A tyrosine heads a run of three aromatic residues in a loop of dihydrofolate reductase from a Bacteroidota bacterium. That loop and the helices nearby form the site for a nanobody. Every structure and outcome here is computed, not measured.

Target sequence: MGKIILNLAISLDGFMADEAGGVDWLNDFLRPDEDYGMKDFFTQCGTAIMGSKTYEQTLSFNYWYGDMEGVVFTSKELPPLEGRTIHFVDGDPATIVKGLRKKHKDSWLVGGASLIAQFVNNHLLDELIVTVVPRLIGKGIGLCPDINEIQKLRLMENKRFDDGVVQLKYSIDH

Starting nanobody: QVQLVESGGGLVQVGGSLRLSCVVSGSSSFLYLMGWYRQAPGKRREMVADIFLFVLANYAGSVKGRFTISRDNAKKTSYLQMNNVKPEDTGVYYCRLKSDSDYWGQGTQVTVSS

This is the structural model for those sequences.
Amino acid sequence: MGKIILNLAISLDGFMADEAGGVDWLNDFLRPDEDYGMKDFFTQCGTAIMGSKTYEQTLSFNYWYGDMEGVVFTSKELPPLEGRTIHFVDGDPATIVKGLRKKHKDSWLVGGASLIAQFVNNHLLDELIVTVVPRLIGKGIGLCPDINEIQKLRLMENKRFDDGVVQLKYSIDH
Amino acid sequence: QVQLVESGGGLVQVGGSLRLSCVVSGSSSFLYLMGWYRQAPGKRREMVADIFLFVLANYAGSVKGRFTISRDNAKKTSYLQMNNVKPEDTGVYYCRLKSDSDYWGQGTQVTVSS
Repeated sequence: MGKIILNLAISLDGFMADEAGGVDWLNDFLRPDEDYGMKDFFTQCGTAIMGSKTYEQTLSFNYWYGDMEGVVFTSKELPPLEGRTIHFVDGDPATIVKGLRKKHKDSWLVGGASLIAQFVNNHLLDELIVTVVPRLIGKGIGLCPDINEIQKLRLMENKRFDDGVVQLKYSIDH
Repeated sequence: QVQLVESGGGLVQVGGSLRLSCVVSGSSSFLYLMGWYRQAPGKRREMVADIFLFVLANYAGSVKGRFTISRDNAKKTSYLQMNNVKPEDTGVYYCRLKSDSDYWGQGTQVTVSS
């Protein structure tokens, strides 16, 4: 019953980050009176899925995703975070996802870009939530730079916000 | 240099509310992780709440449901809303910023009285 959901912000011109991996263009949108539905999204999620670089970044901040369990795709030996249930896996993503779909709560595909491409290319991603921020940044790390074929999306929801943010929710049919 | 200045501390009665603010000045580093820690007399400094980008806020178990962290990156400000305070909430509250480096404020005293 659990879905595999990608949920991320992009610039209007399609970038997740600038060339240095920075997100300064998000500053005006990190504010107290609007969370773009993120609190509700995280309440529905029980597992955070990520690659090794994303996990290493999480370690550097000593931060974790609330009560979520972790699934980290890596061949490296990486340290755990105290008090967290984190599974380090070096296997076929399809096998791991099969187990995650049996859970009651959804799983959030955090990133990074290589793991996102693997999930898309192997038809493992169920939903895509894209928060489009009203900024043009010109260059950077694109949303899905390494997909191997055109994939069909079905629009499920769209929402505009007073600050010019637009949020789009798509399903991906297998 | 980067400086973190807390405000809003003081005396509050049991069951009352208090709002702490932390303003970041100096360097233009992106404000990735903002947090609040506290230290009671004779105890170690403990995490109260933190928040990273759009991502879920974390709370210490003892404050969950009573305290709320929020941020306003345009104003370089972090907030801690403290509701239904208890005597064990008494302590010095420190603002934290983690960006390229780990920065701390000087602290603000919160005293909960009966």

Residues are numbered sequentially along each chain, not by an antibody scheme, and that tyrosine is the target's Tyr63. All mutations are in the nanobody. Each variant is made from, and compared with, the best design so far, called the working design.

## Variant 1: positions 52 and 56

Q: In CDR2, Phe52 rests on target Phe61 and Tyr63, while Leu56 touches target Phe42 and hydrogen-bonds through its backbone to Tyr63. What happens with tryptophan in place of Phe52 and threonine in place of Leu56?

A: Predicted binding is sharply reduced, and no reliable pose emerges. The larger ring may not fit, or threonine may cover Phe42 poorly.

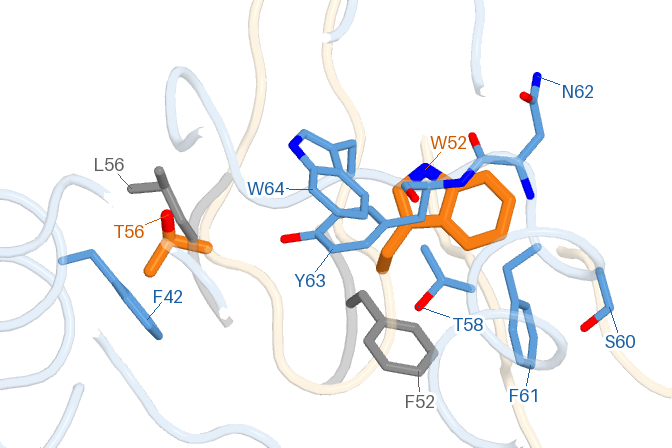
Trp52 and Thr56 (orange) and the old side chains (gray), overlaid on the earlier pose near target Phe42, Phe61 and Tyr63 (blue). Dashes in these pictures mark polar contacts in a single prediction; the text follows the consensus of the predictions, so the two can differ.

## Variant 2: positions 56 and 100

Q: What about proline in place of Leu56, beside target Phe42 and Tyr63, and arginine in place of Asp100, a CDR3 residue with no stable contact?

A: The modelled interface improves, and both mutations enter the working design. Proline loses the backbone hydrogen bond but touches target Met38 as well as Phe42. Its compact ring plausibly suits this nonpolar patch, though Arg100 could contribute even without a lasting contact.

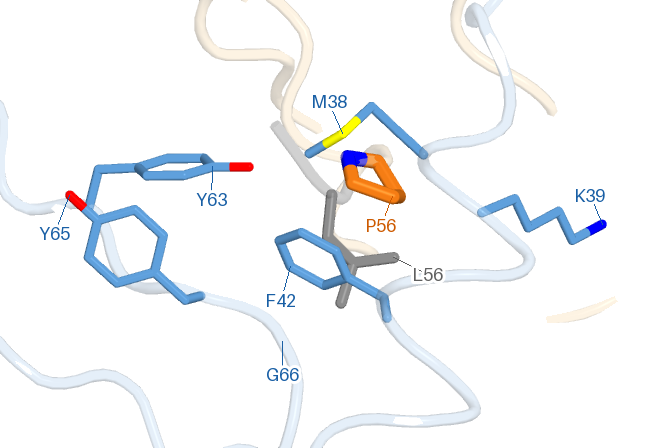
Proline in place of Leu56, near target Met38 and Phe42.

## Variant 3: positions 30 and 98

Q: Phe30 in CDR1 lies across target Val23, Asp24, Leu26, Asn27 and Leu30, and Lys98 in CDR3 leans on target Phe61. How do leucine in place of Phe30 and proline in place of Lys98 fare?

A: They score far below the working design, with no dependable pose. Proline may distort CDR3, but its effect cannot be separated from losing the CDR1 ring.

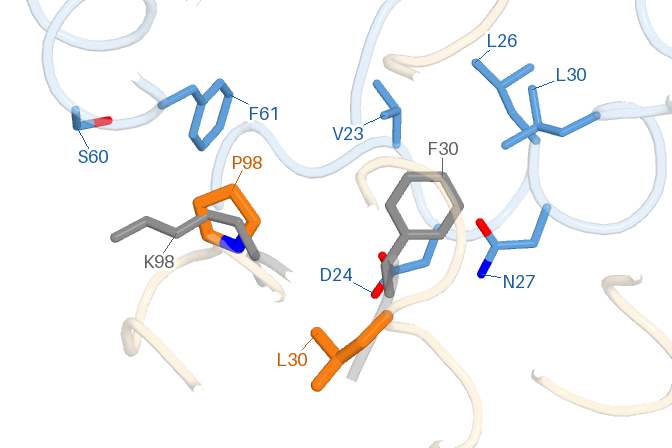
Binder Leu30 and Pro98, with target Val23, Asn27 and Phe61.

## Variant 4: positions 54 and 56

Q: In CDR2, Phe54 nestles among target Leu26, Phe29, Leu30 and Tyr36, and Pro56 meets target Met38 and Phe42. What does leucine in place of each do?

A: The modelled interface deteriorates. The pose shifts, leaving Leu54 against target Leu30, Arg31 and Asp35, and Leu56 against target Phe42 and Tyr65. New CDR1 backbone hydrogen bonds do not compensate, perhaps because the ring anchored the loop in a hydrophobic cluster.

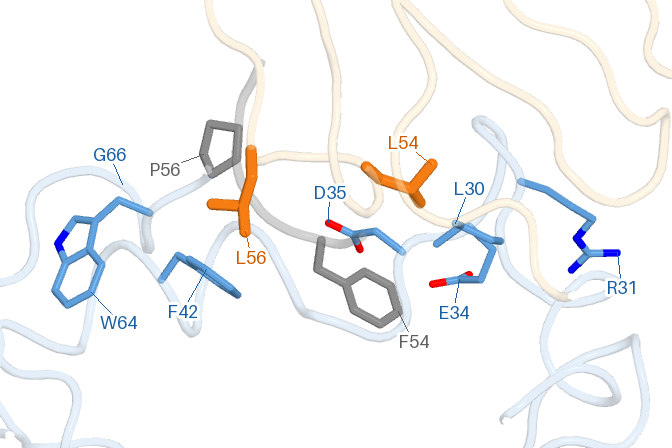
Leu54 and Leu56 near target Leu30, Asp35 and Phe42, with the old binder overlaid on the new pose.

## Variant 5: positions 53 and 98

Q: Leu53 in CDR2 grazes target Val23 and Leu30, and Lys98 lies against target Phe61. What follows from glycine in place of Leu53 and arginine in place of Lys98?

A: The calculation strongly disfavors the pair. Glycine skims target Leu30, and arginine only brushes Ser60, Phe61 and Asn62. Binder Tyr32 also loses Phe61, and Phe54 loses target Leu26, suggesting that packing loosens more widely.

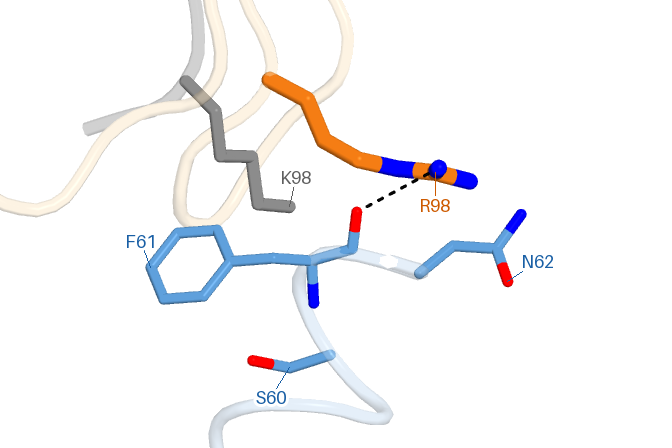
Arginine in place of Lys98, by target Ser60, Phe61 and Asn62.

## Variant 6: positions 28 and 53

Q: Suppose glycine in place of Leu53, near target Val23 and Leu30, comes with aspartate in place of Ser28, a CDR1 residue without a regular partner?

A: This variant is less likely to bind, by the model. Gly53 again loses Val23, and Asp28 sits at the edge of target Asp24 and Asn27, where like charges may repel. The milder decline hints that Arg98 added to the previous one.

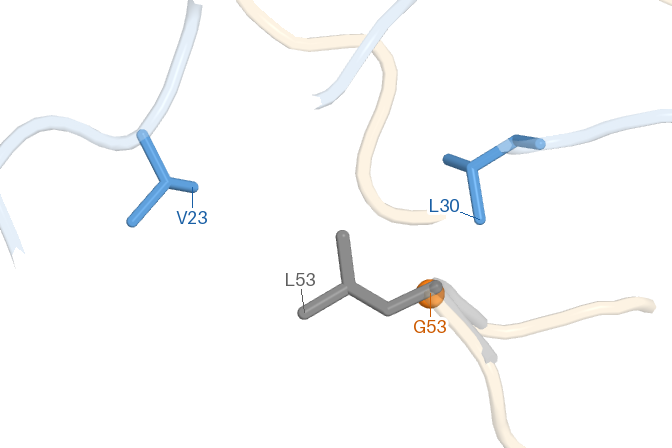
Glycine in place of Leu53, near target Val23 and Leu30.

## Variant 7: positions 31 and 55

Q: Leu31 in CDR1 has no consistent contact, while Val55 in CDR2 touches target Phe42 and Tyr65. What comes of alanine in place of Leu31 and asparagine in place of Val55?

A: Predicted binding is improved, and both mutations are carried forward. Asn55 keeps Phe42 and hydrogen-bonds to target Tyr63, while the Ala31 backbone bonds to target Asn27. Binder Tyr37 and Arg96 gain hydrogen bonds to target Asn62 and the Phe61 backbone, respectively. Together, the mutations may let the nanobody settle more closely.

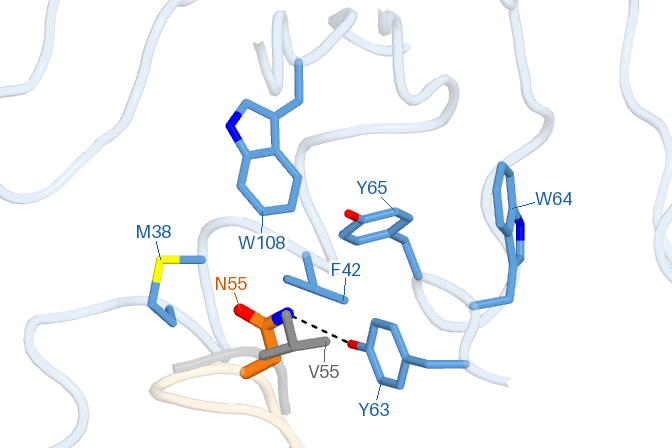
Asparagine in place of Val55, among target Phe42, Tyr63 and Tyr65.

## Variant 8: positions 30 and 55

Q: Phe30 now only brushes target Asn27 and Leu30, while Asn55 engages target Phe42 and Tyr63. What about leucine in place of Phe30 and valine in place of Asn55?

A: The variant scores below the working design. The leucine contacts target Val23, Asp24, Asn27 and Leu30, and valine returns to Phe42 and Tyr65. The hydrogen bonds from binder Asn55, Tyr37 and Arg96 disappear. Branched valine may seat the loop differently.

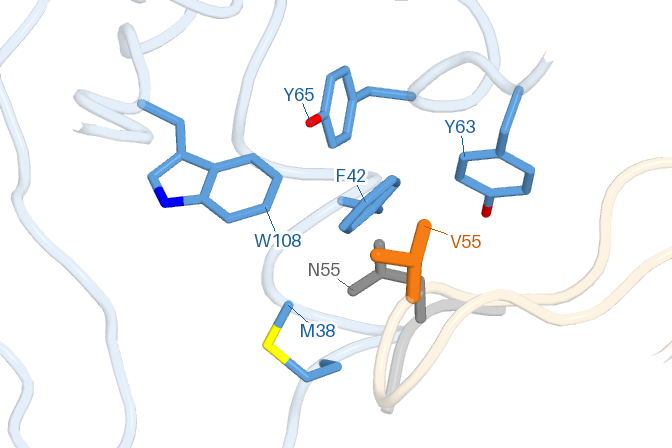
Valine in place of Asn55, near target Phe42, Tyr63 and Tyr65.

## Variant 9: positions 30 and 55 again

Q: And if leucine in place of the lightly engaged Phe30 comes with glycine in place of Asn55, the partner of target Phe42 and Tyr63?

A: Predicted binding is essentially unchanged, so the working design stays. Both new residues make only glancing contact, and the same hydrogen bonds vanish. However, Pro56 gains a backbone bond to Tyr63 and packing against target Tyr65, which may compensate. Only position 55 differs from variant 8, so the calculation prefers glycine to valine here.

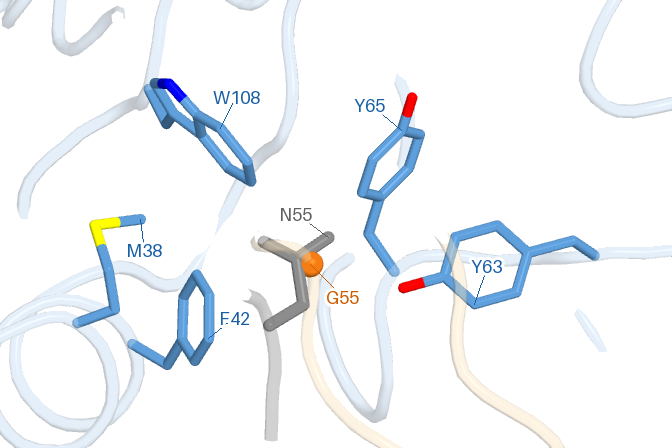
Glycine in place of Asn55, by target Phe42 and Tyr63.

## Variant 10: positions 31 and 58

Q: The Ala31 backbone bonds to target Asn27, and Asn58 in CDR2 bonds to the backbone of target Trp64. How do leucine in place of Ala31 and tyrosine in place of Asn58 compare?

A: They are disfavored by the calculation. Leu31 merely grazes Asn27, and binder Tyr37 loses target Asn62. Tyr58 reaches target Gly66 and hydrogen-bonds to Arg84, apparently a poor trade for the short amide's hold on the backbone.

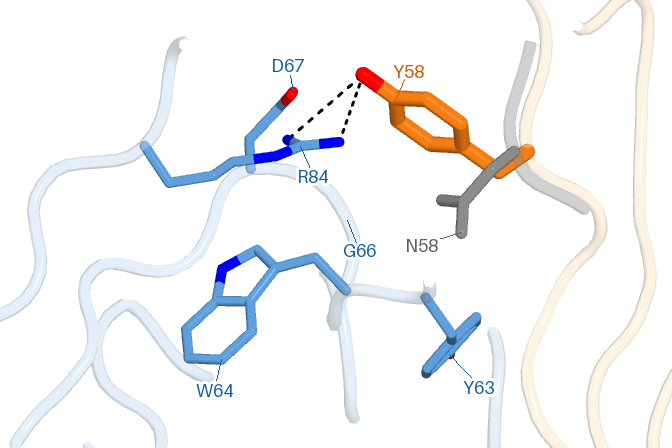
Tyrosine in place of Asn58, with target Trp64, Gly66 and Arg84.

## Variant 11: positions 31 and 55

Q: Ala31 and Asn55 hydrogen-bond to target Asn27 and Tyr63, respectively. What happens with leucine in place of Ala31 and glycine in place of Asn55?

A: The variant scores about level and is not adopted. Those bonds go, as do the ones from binder Tyr37 and Arg96. Pro56 again picks up target Tyr63 and Tyr65, and Phe52 reaches target Gln57, so glycine may let the loop adjust. Leu31 being tolerated here casts suspicion on Tyr58 in variant 10.

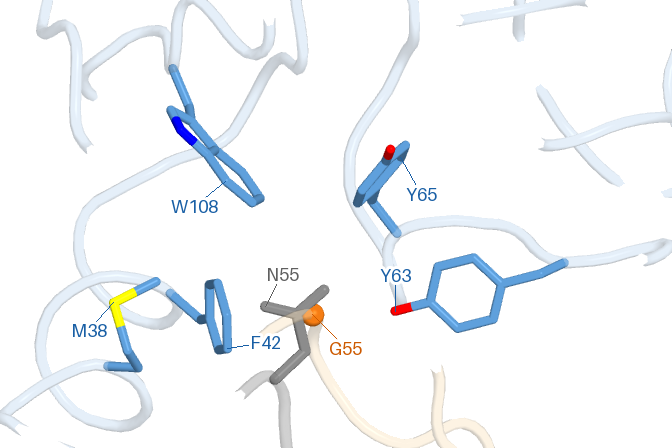
Glycine in place of Asn55, near target Phe42, Tyr63 and Tyr65.

## Variant 12: positions 55 and 100

Q: Asn55 meets target Phe42 and Tyr63, while Arg100 now skims target Ala20 and Gly22. What about phenylalanine in place of Asn55 and glutamine in place of Arg100?

A: Predicted binding is reduced. Gln100 grazes Ala20, and the new ring contacts target Met38, Phe42, Tyr63 and Trp108. Yet neighboring Phe54 loses target Leu26 and Phe29, so one ring may gain its contacts by displacing the other.

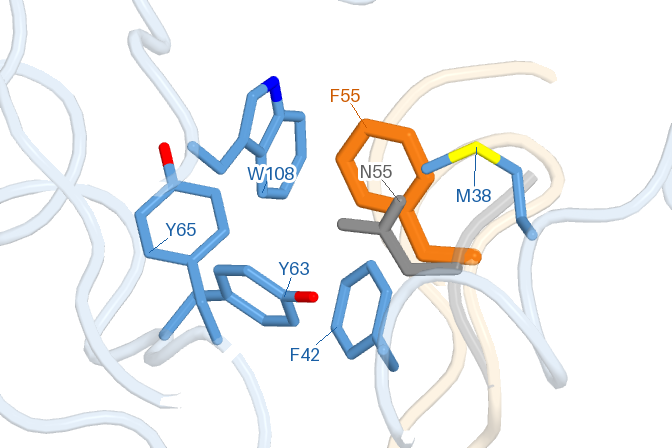
Phenylalanine in place of Asn55, among target Met38, Phe42, Tyr63 and Trp108.

## Variant 13: positions 54 and 56

Q: Phe54 sits among target Leu26, Phe29, Leu30, Tyr36 and Met38, and Pro56 against target Met38, Lys39 and Phe42. What do lysine in place of Phe54 and arginine in place of Pro56 do?

A: The model finds binding far less likely and offers no convincing pose. Burying two positive charges on a mostly nonpolar surface, close to Lys39, is probably costly.

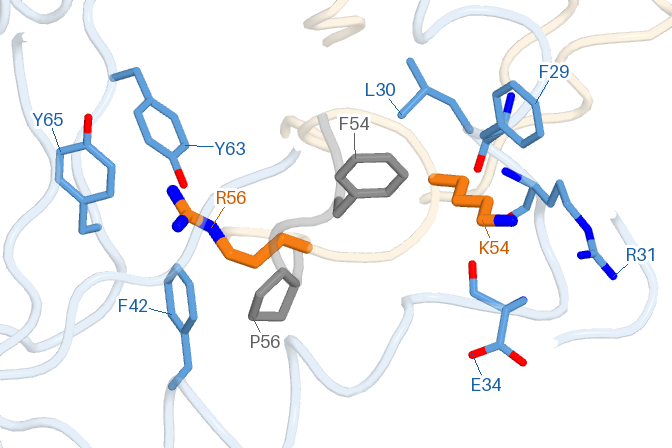
Lys54 and Arg56, overlaid on the earlier pose by target Phe29, Leu30 and Phe42.

## Variant 14: positions 30 and 56

Q: Phe30 grazes target Asn27 and Leu30, and Pro56 covers target Met38, Lys39 and Phe42. How about leucine in place of Phe30 and lysine in place of Pro56?

A: Predicted binding falls steeply, and the nanobody cannot be placed reliably. Since variant 9 tolerates this leucine, lysine is the likelier cause, trading a rigid nonpolar ring for a flexible charged chain.

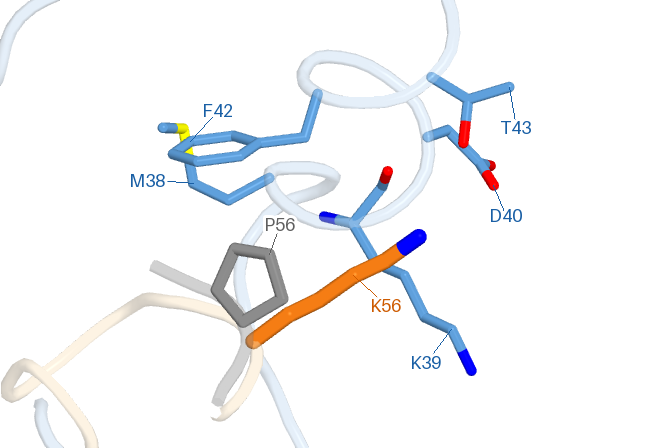
Lysine in place of Pro56, overlaid on the earlier pose near target Met38, Lys39 and Phe42.

## Variant 15: positions 33 and 50

Q: Leu33 in CDR1 presses on target Tyr63, and Asp50 in CDR2 brushes target Asn62 and Tyr63. What results from serine in place of Leu33 and methionine in place of Asp50?

A: The modelled interface deteriorates badly. Both new residues touch target Phe61, and binder Met50, Asn55 and Asn58 pack against Tyr63, while Arg96 loses its bond to the Phe61 backbone. These contacts do not readily explain so large a drop.

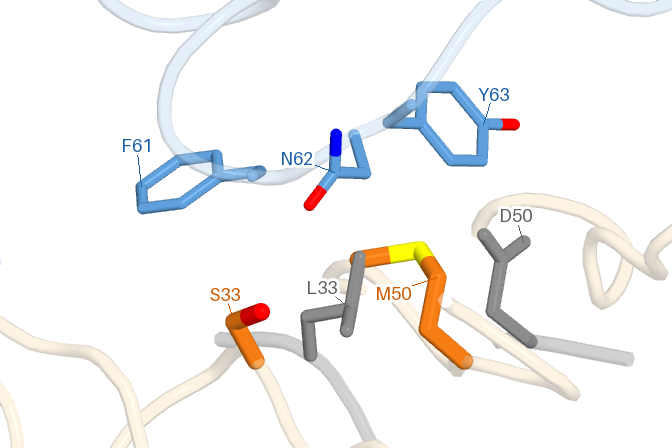
Ser33 and Met50, beside target Phe61, Asn62 and Tyr63.

## Variant 16: positions 29 and 32

Q: In CDR1, Ser29 and Tyr32 hydrogen-bond to target Asp24. Tyr32 also touches target Val23 and Phe61 and bonds to the Val23 backbone. What does phenylalanine in place of each do?

A: The calculation shows no clear preference, and the working design stands. Phe32 keeps the packing, while binder Phe29 bonds through its backbone to target Asn27. The lost hydroxyl bonds may bring little net gain over bonding to water.

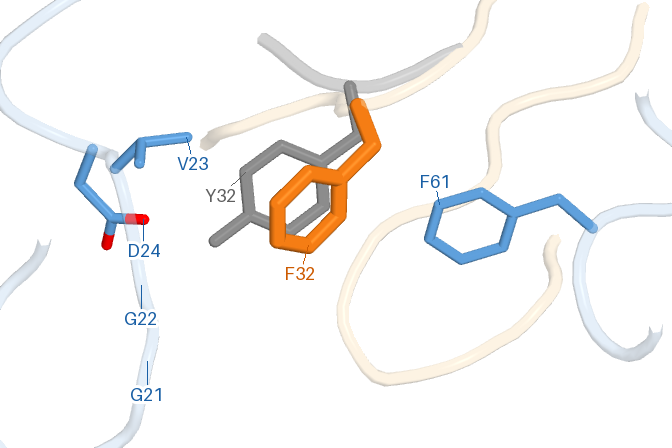
Phenylalanine in place of Tyr32, with target Val23, Asp24 and Phe61.

## Variant 17: positions 52 and 53

Q: Phe52 lies against target Phe61 and Tyr63, and Leu53 against target Val23. What happens with leucine in place of Phe52 and aspartate in place of Leu53?

A: Predicted binding stays about the same, and neither mutation is kept. Leu52 touches both rings, suggesting that nonpolar bulk suffices. Asp53 only skims target Val23 and Leu30, while binder Phe30 gains a backbone bond to target Asp24 and Lys98 reaches target Ser60.

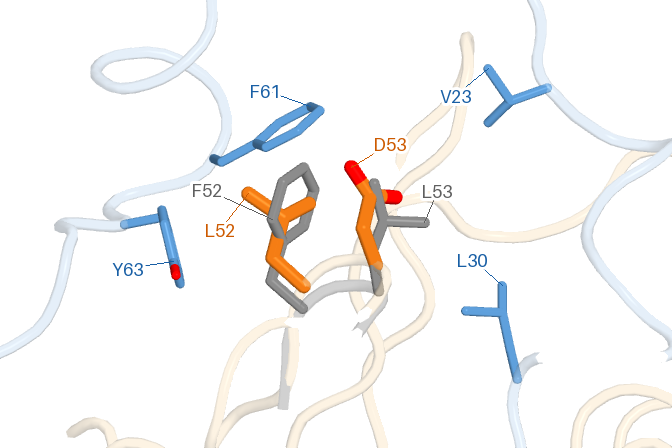
Leu52 and Asp53, near target Val23, Leu30, Phe61 and Tyr63.

## What this target wants

Variant 7 is the best overall, scoring far above the start with a confidently predicted interface. It carries Ala31 and Asn55, plus Pro56 and Arg100 from variant 2.

Final sequence: QVQLVESGGGLVQVGGSLRLSCVVSGSSSFAYLMGWYRQAPGKRREMVADIFLFNPANYAGSVKGRFTISRDNAKKTSYLQMNNVKPEDTGVYYCRLKSRSDYWGQGTQVTVSS

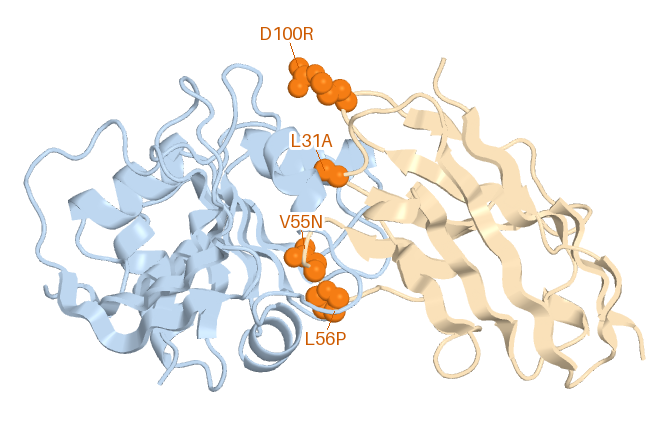
The final complex, with the target pale blue, the nanobody pale orange and the mutated side chains as orange spheres.

The predictions favor an interface centered on CDR2. Aromatic Phe54 fills the target's hydrophobic cluster around Leu26, Phe29 and Tyr36, and compact Pro56 covers target Met38 and Phe42. Between them, asparagine or glycine fares better than valine or phenylalanine. Position 52 accepts phenylalanine or leucine against the target's Phe61 and Tyr63, and Asn58 supplies a short hydrogen-bonding side chain.

Elsewhere, the calculations favor keeping the binder's Leu33, Asp50 and Lys98, though paired mutations blur their separate roles. The hydroxyls at 29 and 32 appear dispensable. The changes to avoid, by these predictions, are positive charges at 54 and 56, glycine at 53, and larger rings at 52, 55 or 58, where added bulk may cost more than its new contacts return.